Biochemist: A protein surface that mixes charged and greasy side chains poses a chemical problem: a binder has to exclude water without stranding polar groups. Our target is thymidylate synthase from an unclassified Sphingopyxis, possibly just one domain, and our binder is an antibody Fv.

The target sequence: MMTETSVVARVDTMVSSEVDGEVVIMSIESGHFFRLNHSASRIWDLLDTPKDLATLCRHLGDRFEMDAADGQADVVEFVSAMQAKGLLTVN

The starting Fv: VH: QVQLVQSGSELKKPGASVKVSCKASEYTFDFRIMNWVKQAPGQGFEWMGWIFAGIDASTYAQGFTGRFVFSLDTSVSTAYLQISSLKAEDTATYYCANRNQGVLAYWGQGTTVTVSS VL: DVVMTQTPPSLPVNPGEPASISCRSSQSVLDSDGKNMLHWYLQKPGQSPQLLIYKASNRFSGVPDRFSGSGSGTDFTLKISWVEAEDVGVYFCSQSLGLDSTFGGGTKLEIK

A model of the two together, with the target as the first chain:
């Protein structure tokens, strides 16, 4: 389980660009493409440098005005799914 | 509280298709993973996989990688499970479920699909 | 794949008696921060499963304190200190170490 101090980072073999406000990611290793929705694109943008989970949640809470009780859980779900698809690392 | 409301039960013939819906309320759908779980009559649960709107991606458990397709319509906060080329062994109750703190805590009421000649 | 084995498959009890259900996983379900990702559900007749115990020993909201969970690693136990009629149903253990989940085969609790 992620903790507030867990460090989230982009996988370094991913290249990305933005089309109409949404990020498109290509895995250099597999050639697969992922299209991120608007909310996920903002998370990806914040990870241009590695960030701990607490910092990531704070930035997203401010941006999306998330309910404090649900906001961290939503970020953890997002990061976990991206990690499962090889887009992010969590350490 | 998260509430998951599923579409009604279906009676189908072998070879047909079915699409089960799961409408979510009271949470940010874009960040949440929707899980699907199968329960055959009188049996336990098989986790089928998940779908995540955030990256337009799904993961399917082994045994569910062919005829089973997860999809979303985020404009109405609804997830879908489509099963094509229905077989008798697809007769089951299908649940959508969300995690809380790493555990499947919120479950839909279930949709029973009966496949009968 | 993590295989979950429940015993017994059927558990007839008299009202007011204790009950105990065992769950064994084929691999440790301990996560990286020391939590046992082992959970217990009750499925009452005609209903969806409801969460009872999460992370081995934590009661979910609204669950009576006569339900308790224990264990670590691969061996886990759900205990009911006294059985009531409303406890009838099928009990399932589950693990969720990753984003996937696997479930035990279930234990049907019945009143004798």
């Amino acid at each position: 389980m992620m903790t507030e101090t867990s460090v989230v980072a982009r996988v370094d073999t991913m290249v990305s660009s933005e089309v109409d406000g949404e990020v498109v990611i290509m895995s250099i290793e597999s050639g697969h493409f992922f299209r991120l929705n608007h909310s996920a694109s903002r998370i990806w943008d914040l990870l241009d440098t590695p960030k701990d989970l607490a910092t990531l949640c704070r930035h997203l809470g401010d941006r999306f005005e998330m309910d404090a009780a649900d906001g961290q859980a939503d970020v953890v779900e997002f990061v976990s799914a991206m990690q499962a698809k090889g887009l992010l690392t969590v350490n | 509280q998260v509430q998951l409301v599923q579409s009604g039960s279906e009676l189908k013939k072998p070879g047909a298709s079915v699409k089960v819906s799961c409408k979510a309320s009271e949470y940010t759908f874009d960040f949440r993973i929707m899980n699907w779980v199968k329960q055959a009559p009188g049996q336990g649960f098989e986790w089928m996989g998940w779908i995540f709107a955030g990256i337009d991606a799904s993961t399917y458990a082994q045994g569910f990688t062919g005829r089973f397709v997860f999809s979303l319509d985020t404009s109405v906060s609804t997830a879908y499970l489509q099963i094509s080329s229905l077989k008798a062994e697809d007769t089951a109750t299908y649940y959508c479920a969300n995690r809380n703190q790493g555990v499947l805590a919120y479950w839909g009421q279930g949709t029973t699909v009966t496949v009968s000649s | 794949d993590v295989v979950m084995t429940q015993t017994p498959p059927s558990l007839p009890v008299n009202p007011g008696e204790p009950a105990s259900i065992s769950c064994r996983s084929s691999q440790s379900v301990l996560d990286s921060d020391g939590k046992n990702m082992l959970h217990w559900y009750l499925q009452k007749p005609g209903q969806s499963p409801q969460l009872l115990i999460y992370k081995a020993s934590n009661r979910f909201s609204g669950v009576p304190d006569r339900f308790s969970g224990s264990g670590s690693g691969t061996d886990f136990t759900l205990k009911i200190s006294w059985v009531e009629a409303e406890d009838v149903g099928v009990y399932f253990c589950s693990q969720s170490l990753g984003l996937d989940s696997t479930f035990g085969g279930g234990t049907k609790l019945e009143i004798k």

Structural biologist: All structures and effects here are computed predictions, untested by experiment. Numbering is sequential along each chain. Binder residues carry HC or LC, for heavy or light chain, and unprefixed residues are the target's. The starting Fv is our running best, though it has no reliable placement on the target.

Biochemist: Is HC D30->R + F31->L + R32->Q expected to enhance or reduce affinity?

Structural biologist: It is expected to reduce it. This CDR-H1 variant has no reliable placement either, so contacts can't explain why.

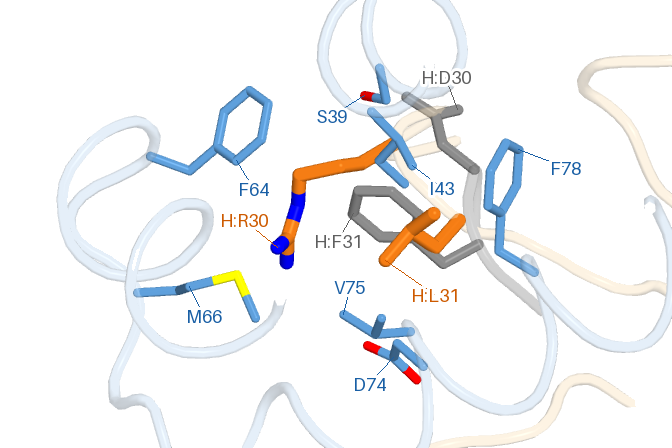
HC F31->L and D30->R near target S39, D74 and F78, with old side chains gray, new ones orange and target residues blue. The close-ups each come from a single predicted structure, whose polar contacts are dashed; the text counts only contacts that most of the models share.

Biochemist: What is the expected outcome of HC F31->N + R32->M + T59->W?

Structural biologist: Probably diminished binding. With CDR-H1 and CDR-H2 both altered, the docking stays uncertain, so we keep the starting Fv.

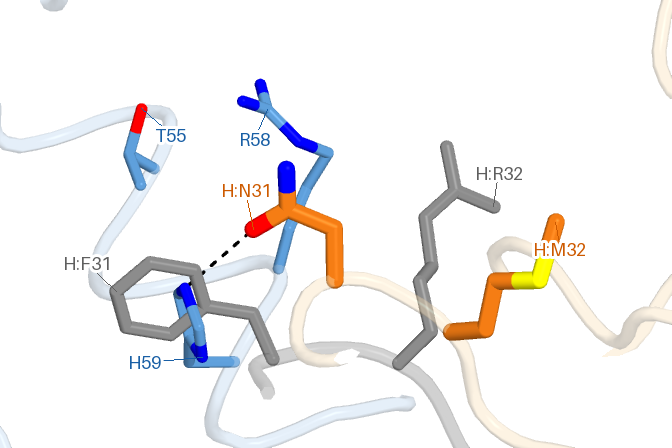
HC F31->N and R32->M near target T55, R58 and H59, with the old binder laid onto the new pose.

Biochemist: How does binding shift, if at all, with HC G54->A?

Structural biologist: It is predicted to shift sharply upward, and a definite pose appears. HC A54, in CDR-H2, forms a backbone-to-backbone hydrogen bond with N37 and rests against F78. Alanine is less flexible than glycine, so I infer that it steadies the loop while offering the ring a methyl group. This becomes the running best.

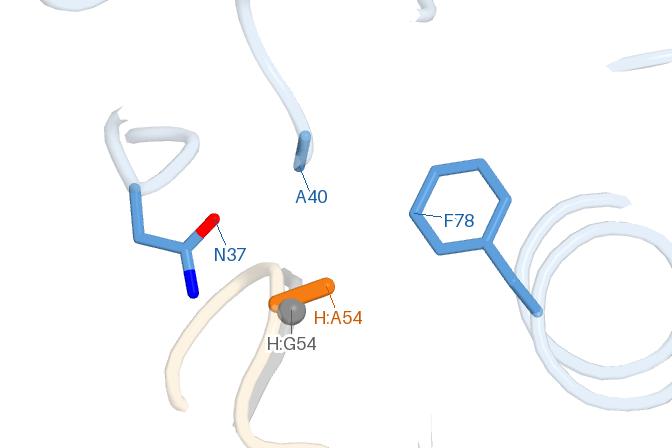
HC G54->A with target N37, A40 and F78.

Biochemist: Should HC R32->G + S58->D + LC L99->I enhance or reduce affinity?

Structural biologist: A large reduction is expected. In the running best, HC R32 forms a salt bridge with D74, the HC S58 backbone hydrogen-bonds to K85, and LC L99 in CDR-L3 lies against S80 and A81. The variant has no dependable pose. Removing the charge pair may matter, but the substitutions can't be separated.

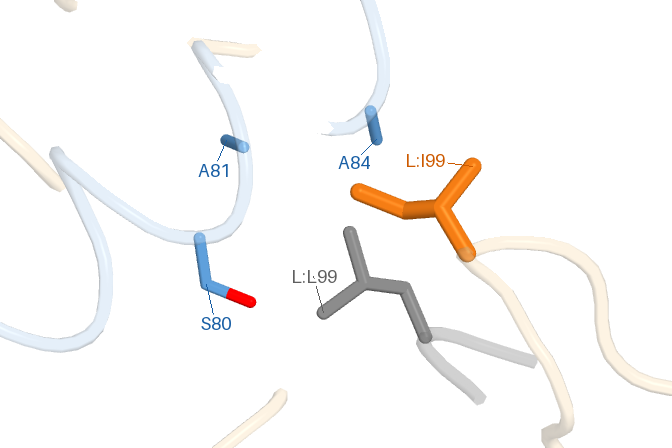
LC L99->I with target S80, A81 and A84.

Biochemist: What outcome is expected for HC D30->S?

Structural biologist: Probably weaker binding. The aspartate hydrogen-bonds to S39, whereas the serine bonds to N37 through its backbone. LC S32 gains a hydrogen bond to the M1 backbone, which apparently doesn't compensate, so the aspartate stays.

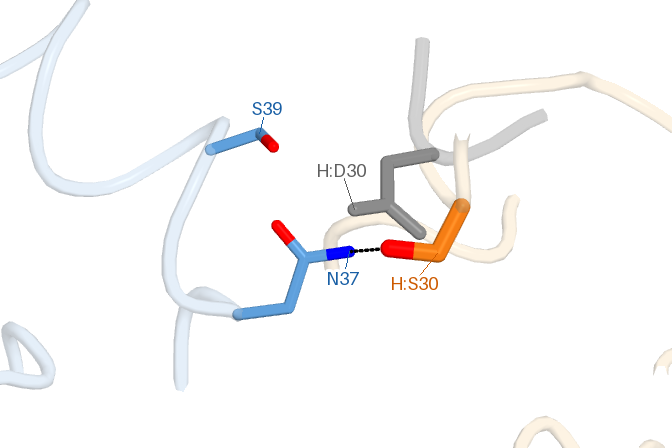
HC D30->S with target N37 and S39.

Biochemist: Does binding shift with HC A53->P + Q101->R + G102->Q?

Structural biologist: The prediction shifts upward. In CDR-H3, HC Q101 has no persistent partner, but arginine there forms a salt bridge with D70. HC Q102 newly grazes M1, and HC P53 brushes N37 as alanine did. Elsewhere, HC R99 pairs with E77 and HC A57 meets K85, while HC D30 loses its bond to S39. Matching an acidic helix with arginines plausibly helps, though no substitution is isolated. All three carry forward.

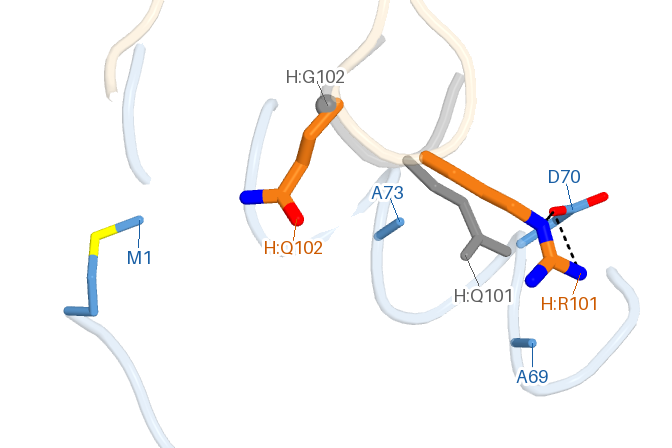
HC Q101->R and G102->Q with target M1, D70 and A73, with the old binder laid onto the new pose.

Biochemist: Is HC F31->M + F52->M + I55->V expected to enhance or reduce affinity?

Structural biologist: To reduce it greatly. HC M31 keeps S39 and F78 but gives up M66 and D74. In CDR-H2, HC M52 retains the phenylalanine's contacts with F78, A81 and M82. HC V55 keeps L36 and M82 and picks up F34, but loses K85 and L87. HC T59 also loses a hydrogen bond to K85. Flexible or shorter side chains may together fit this largely hydrophobic patch less snugly.

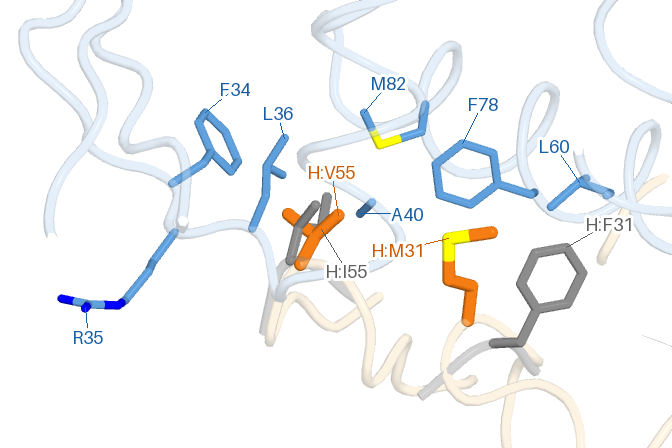
HC F31->M and I55->V with target F34, L36, F78 and M82.

Biochemist: What is the expected outcome of HC I33->M?

Structural biologist: Probably diminished binding. This CDR-H1 isoleucine sits against E77 and A81, while methionine touches only E77. HC F52 trades M82 for E77, and HC I55 trades K85 for F78. The branched side chain seems to support the surrounding packing better, and it stays.

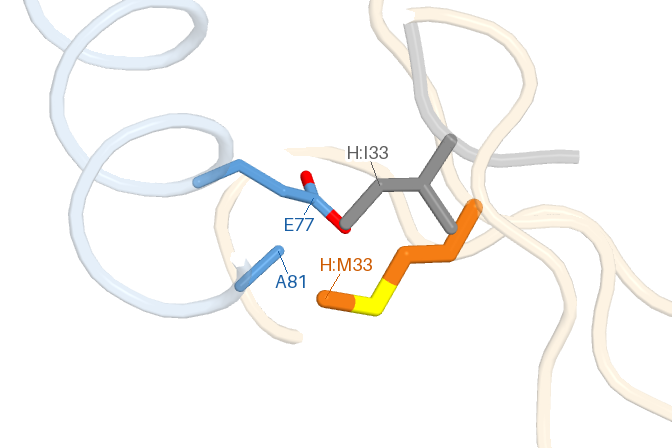
HC I33->M with target E77 and A81.

Biochemist: How does binding shift with HC D30->S + LC S32->G + D33->N?

Structural biologist: Upward, in the prediction. HC S30 skims N37 and S39 as the aspartate now does, and also F78. In CDR-L1, LC G32 loosens the serine's contact with M1, LC N33 newly brushes M2 and T3, and HC F52 loses M82. Such faint contacts hardly explain the gain. Shedding negative charge may suit an acidic target, but HC D30->S alone was unfavorable earlier, when the aspartate still bonded to S39. The set joins the running best.

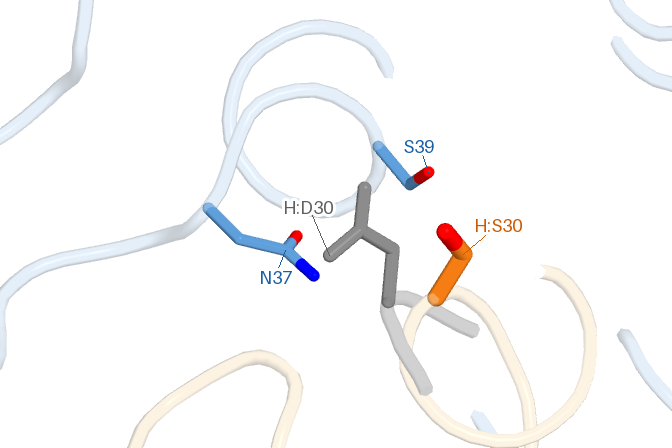
HC D30->S with target N37 and S39.

Biochemist: Should LC L30->V enhance or reduce affinity?

Structural biologist: It is expected to do neither. Neither side chain holds a lasting target contact at this CDR-L1 position, and we keep leucine.

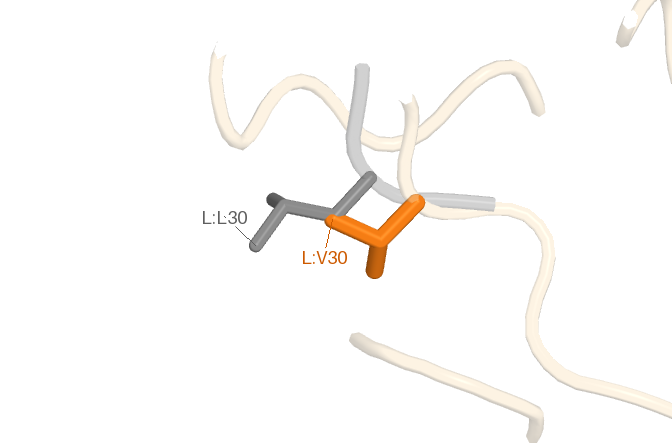
LC L30->V, with no target residue close enough to draw.

Biochemist: What outcome is expected for HC W50->F + F52->Y + LC N33->S?

Structural biologist: Probably much weaker binding. HC W50 in CDR-H2 covers A81, A84 and K85, and phenylalanine loses them all. HC Y52 still meets F78 and A81, while LC S33 lets go of M2 and T3. The pose moves: HC F31 reaches I43 and HC N100 bonds to D74, but HC I33, HC I55 and HC A57 shed contacts. I suspect the smaller ring replacing tryptophan, though this variant can't single it out.

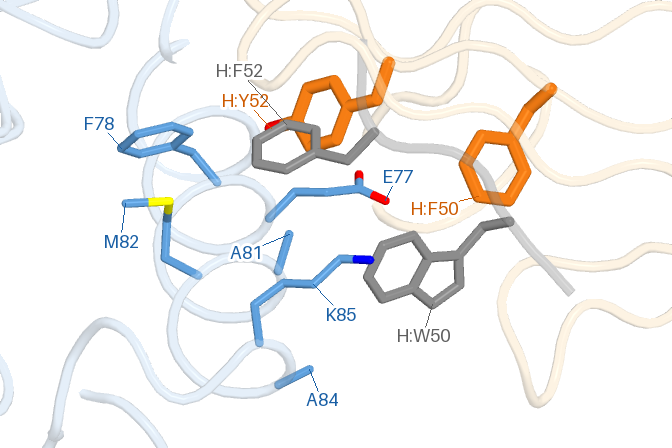
HC F52->Y and W50->F with target F78, A81, A84 and K85.

Biochemist: Does binding shift with LC L97->I?

Structural biologist: No real shift is predicted. This CDR-L3 leucine touches M1 and isoleucine doesn't, suggesting that the contact is worth little. Leucine stays.

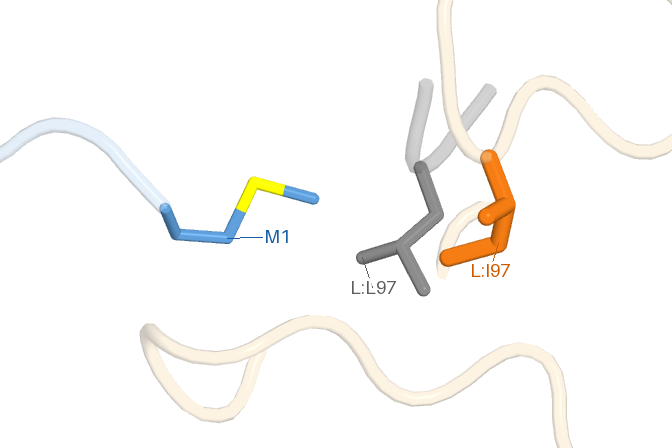
LC L97->I with target M1.

Biochemist: Is HC R32->L + A57->P + S58->L expected to enhance or reduce affinity?

Structural biologist: To reduce it greatly, leaving no trustworthy pose. Leucine can't replace the HC R32 salt bridge to D74. HC A57 and the HC S58 backbone both engage K85, and proline might distort that stretch. Either could contribute.

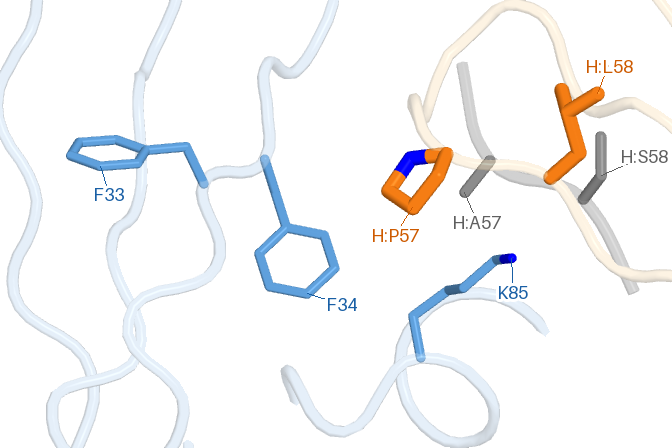
HC A57->P and S58->L with target F33, F34 and K85.

Biochemist: What is the expected outcome of HC F31->D?

Structural biologist: Probably improved binding. Phenylalanine lies against S39, F64, M66 and F78. Aspartate keeps F78 and hydrogen-bonds to N37 and S39. HC I55 gains A81 and M82, and HC Q102 gains A73, although HC Y27 and HC R32 lose contacts with D74. I infer that well-placed hydrogen bonds outweigh the ring's bulk here. Asparagine appeared only with other substitutions, in an undocked design, so it tells us little. Aspartate enters the running best.

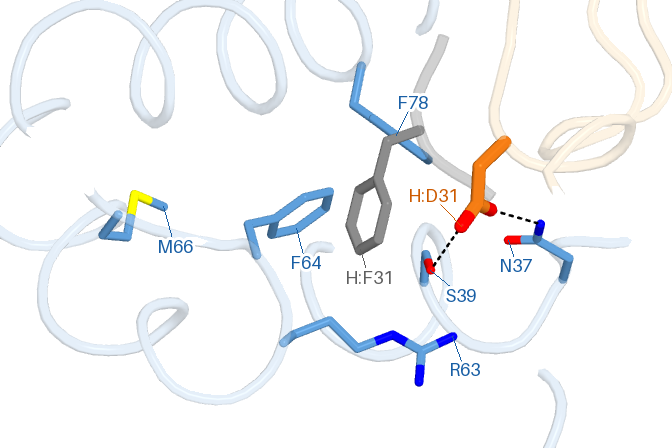
HC F31->D with target N37, S39, F64, M66 and F78.

Biochemist: How does binding shift with HC W50->P?

Structural biologist: It is predicted to fall steeply, and the docking becomes uncertain. Proline can't reproduce the broad indole surface against A81 and K85, and it may also disturb the binder's backbone.

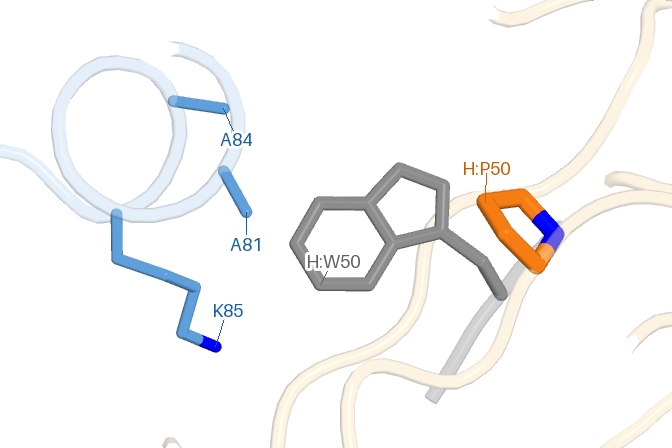
HC W50->P with target A81, A84 and K85.

Biochemist: Should HC F52->G enhance or reduce affinity?

Structural biologist: A large reduction is expected. The ring nestles against F78 and A81, and with glycine no convincing pose remains. That packing looks central, though glycine could also loosen the loop.

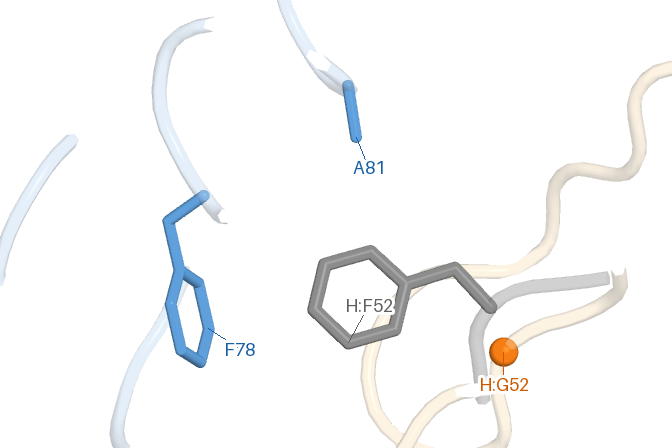
HC F52->G with target F78 and A81, with the variant laid onto the earlier design's pose.

Biochemist: What outcome is expected for HC S58->A?

Structural biologist: Probably unchanged binding. The hydrogen bond to K85 comes from the backbone and survives, so the hydroxyl seems dispensable. We keep serine.

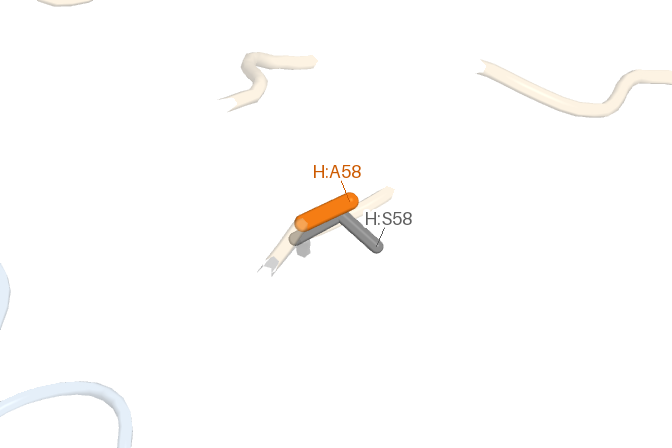
HC S58->A, with no target residue close enough to draw.

Biochemist: Does binding shift with HC Q102->R?

Structural biologist: It isn't predicted to. Arginine keeps the glutamine's contacts with A73 and E77 and adds V76, but forms no salt bridge, which may be why the charge brings nothing. Glutamine stays.

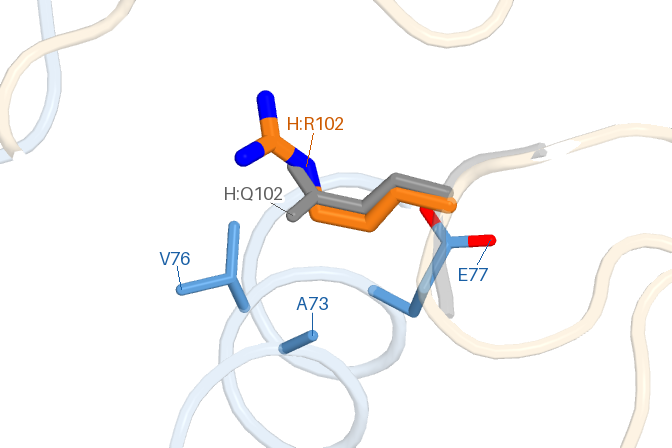
HC Q102->R with target A73, V76 and E77.

Biochemist: Which design is best overall?

Structural biologist: The one carrying HC D30->S + F31->D + A53->P + G54->A + Q101->R + G102->Q + LC S32->G + D33->N. It has a confidently modelled interface and is predicted to bind far better than the start.

Its sequence: VH: QVQLVQSGSELKKPGASVKVSCKASEYTFSDRIMNWVKQAPGQGFEWMGWIFPAIDASTYAQGFTGRFVFSLDTSVSTAYLQISSLKAEDTATYYCANRNRQVLAYWGQGTTVTVSS VL: DVVMTQTPPSLPVNPGEPASISCRSSQSVLDGNGKNMLHWYLQKPGQSPQLLIYKASNRFSGVPDRFSGSGSGTDFTLKISWVEAEDVGVYFCSQSLGLDSTFGGGTKLEIK

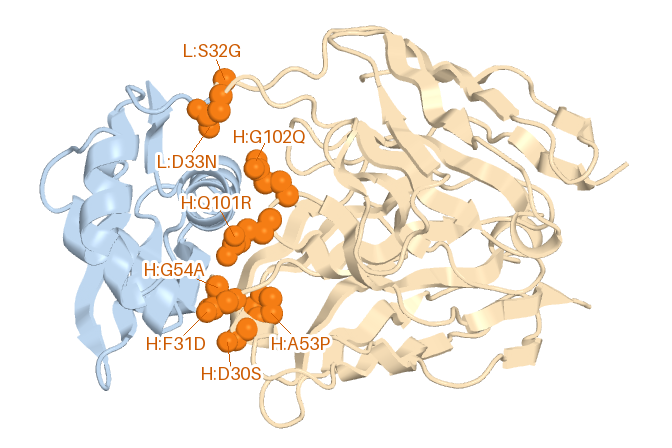
The whole final complex, with the target pale blue, the binder pale orange and side chains that differ from the start as orange spheres.

Biochemist: So what does this target want from a binder?

Structural biologist: The predictions favor a hydrophobic CDR-H2 against the helix bearing F78, A81, M82 and K85: tryptophan at HC 50, phenylalanine at HC 52, alanine at HC 54 and probably isoleucine at HC 55, supported by HC I33. Around that core they favor polar partners, with HC D31 bonding to N37 and S39, HC R99 pairing with E77, and HC R101 reaching D70. The light chain seems secondary, though LC L99 rests on S80 and A81.

Conservative changes at LC 30, LC 97 and HC 58 look tolerated, as does arginine at HC 102. The predictions argue against stripping the rings from HC 50 or HC 52, or putting methionine at HC 33. Replacing HC R32 also looks risky, although it was only ever changed alongside other residues.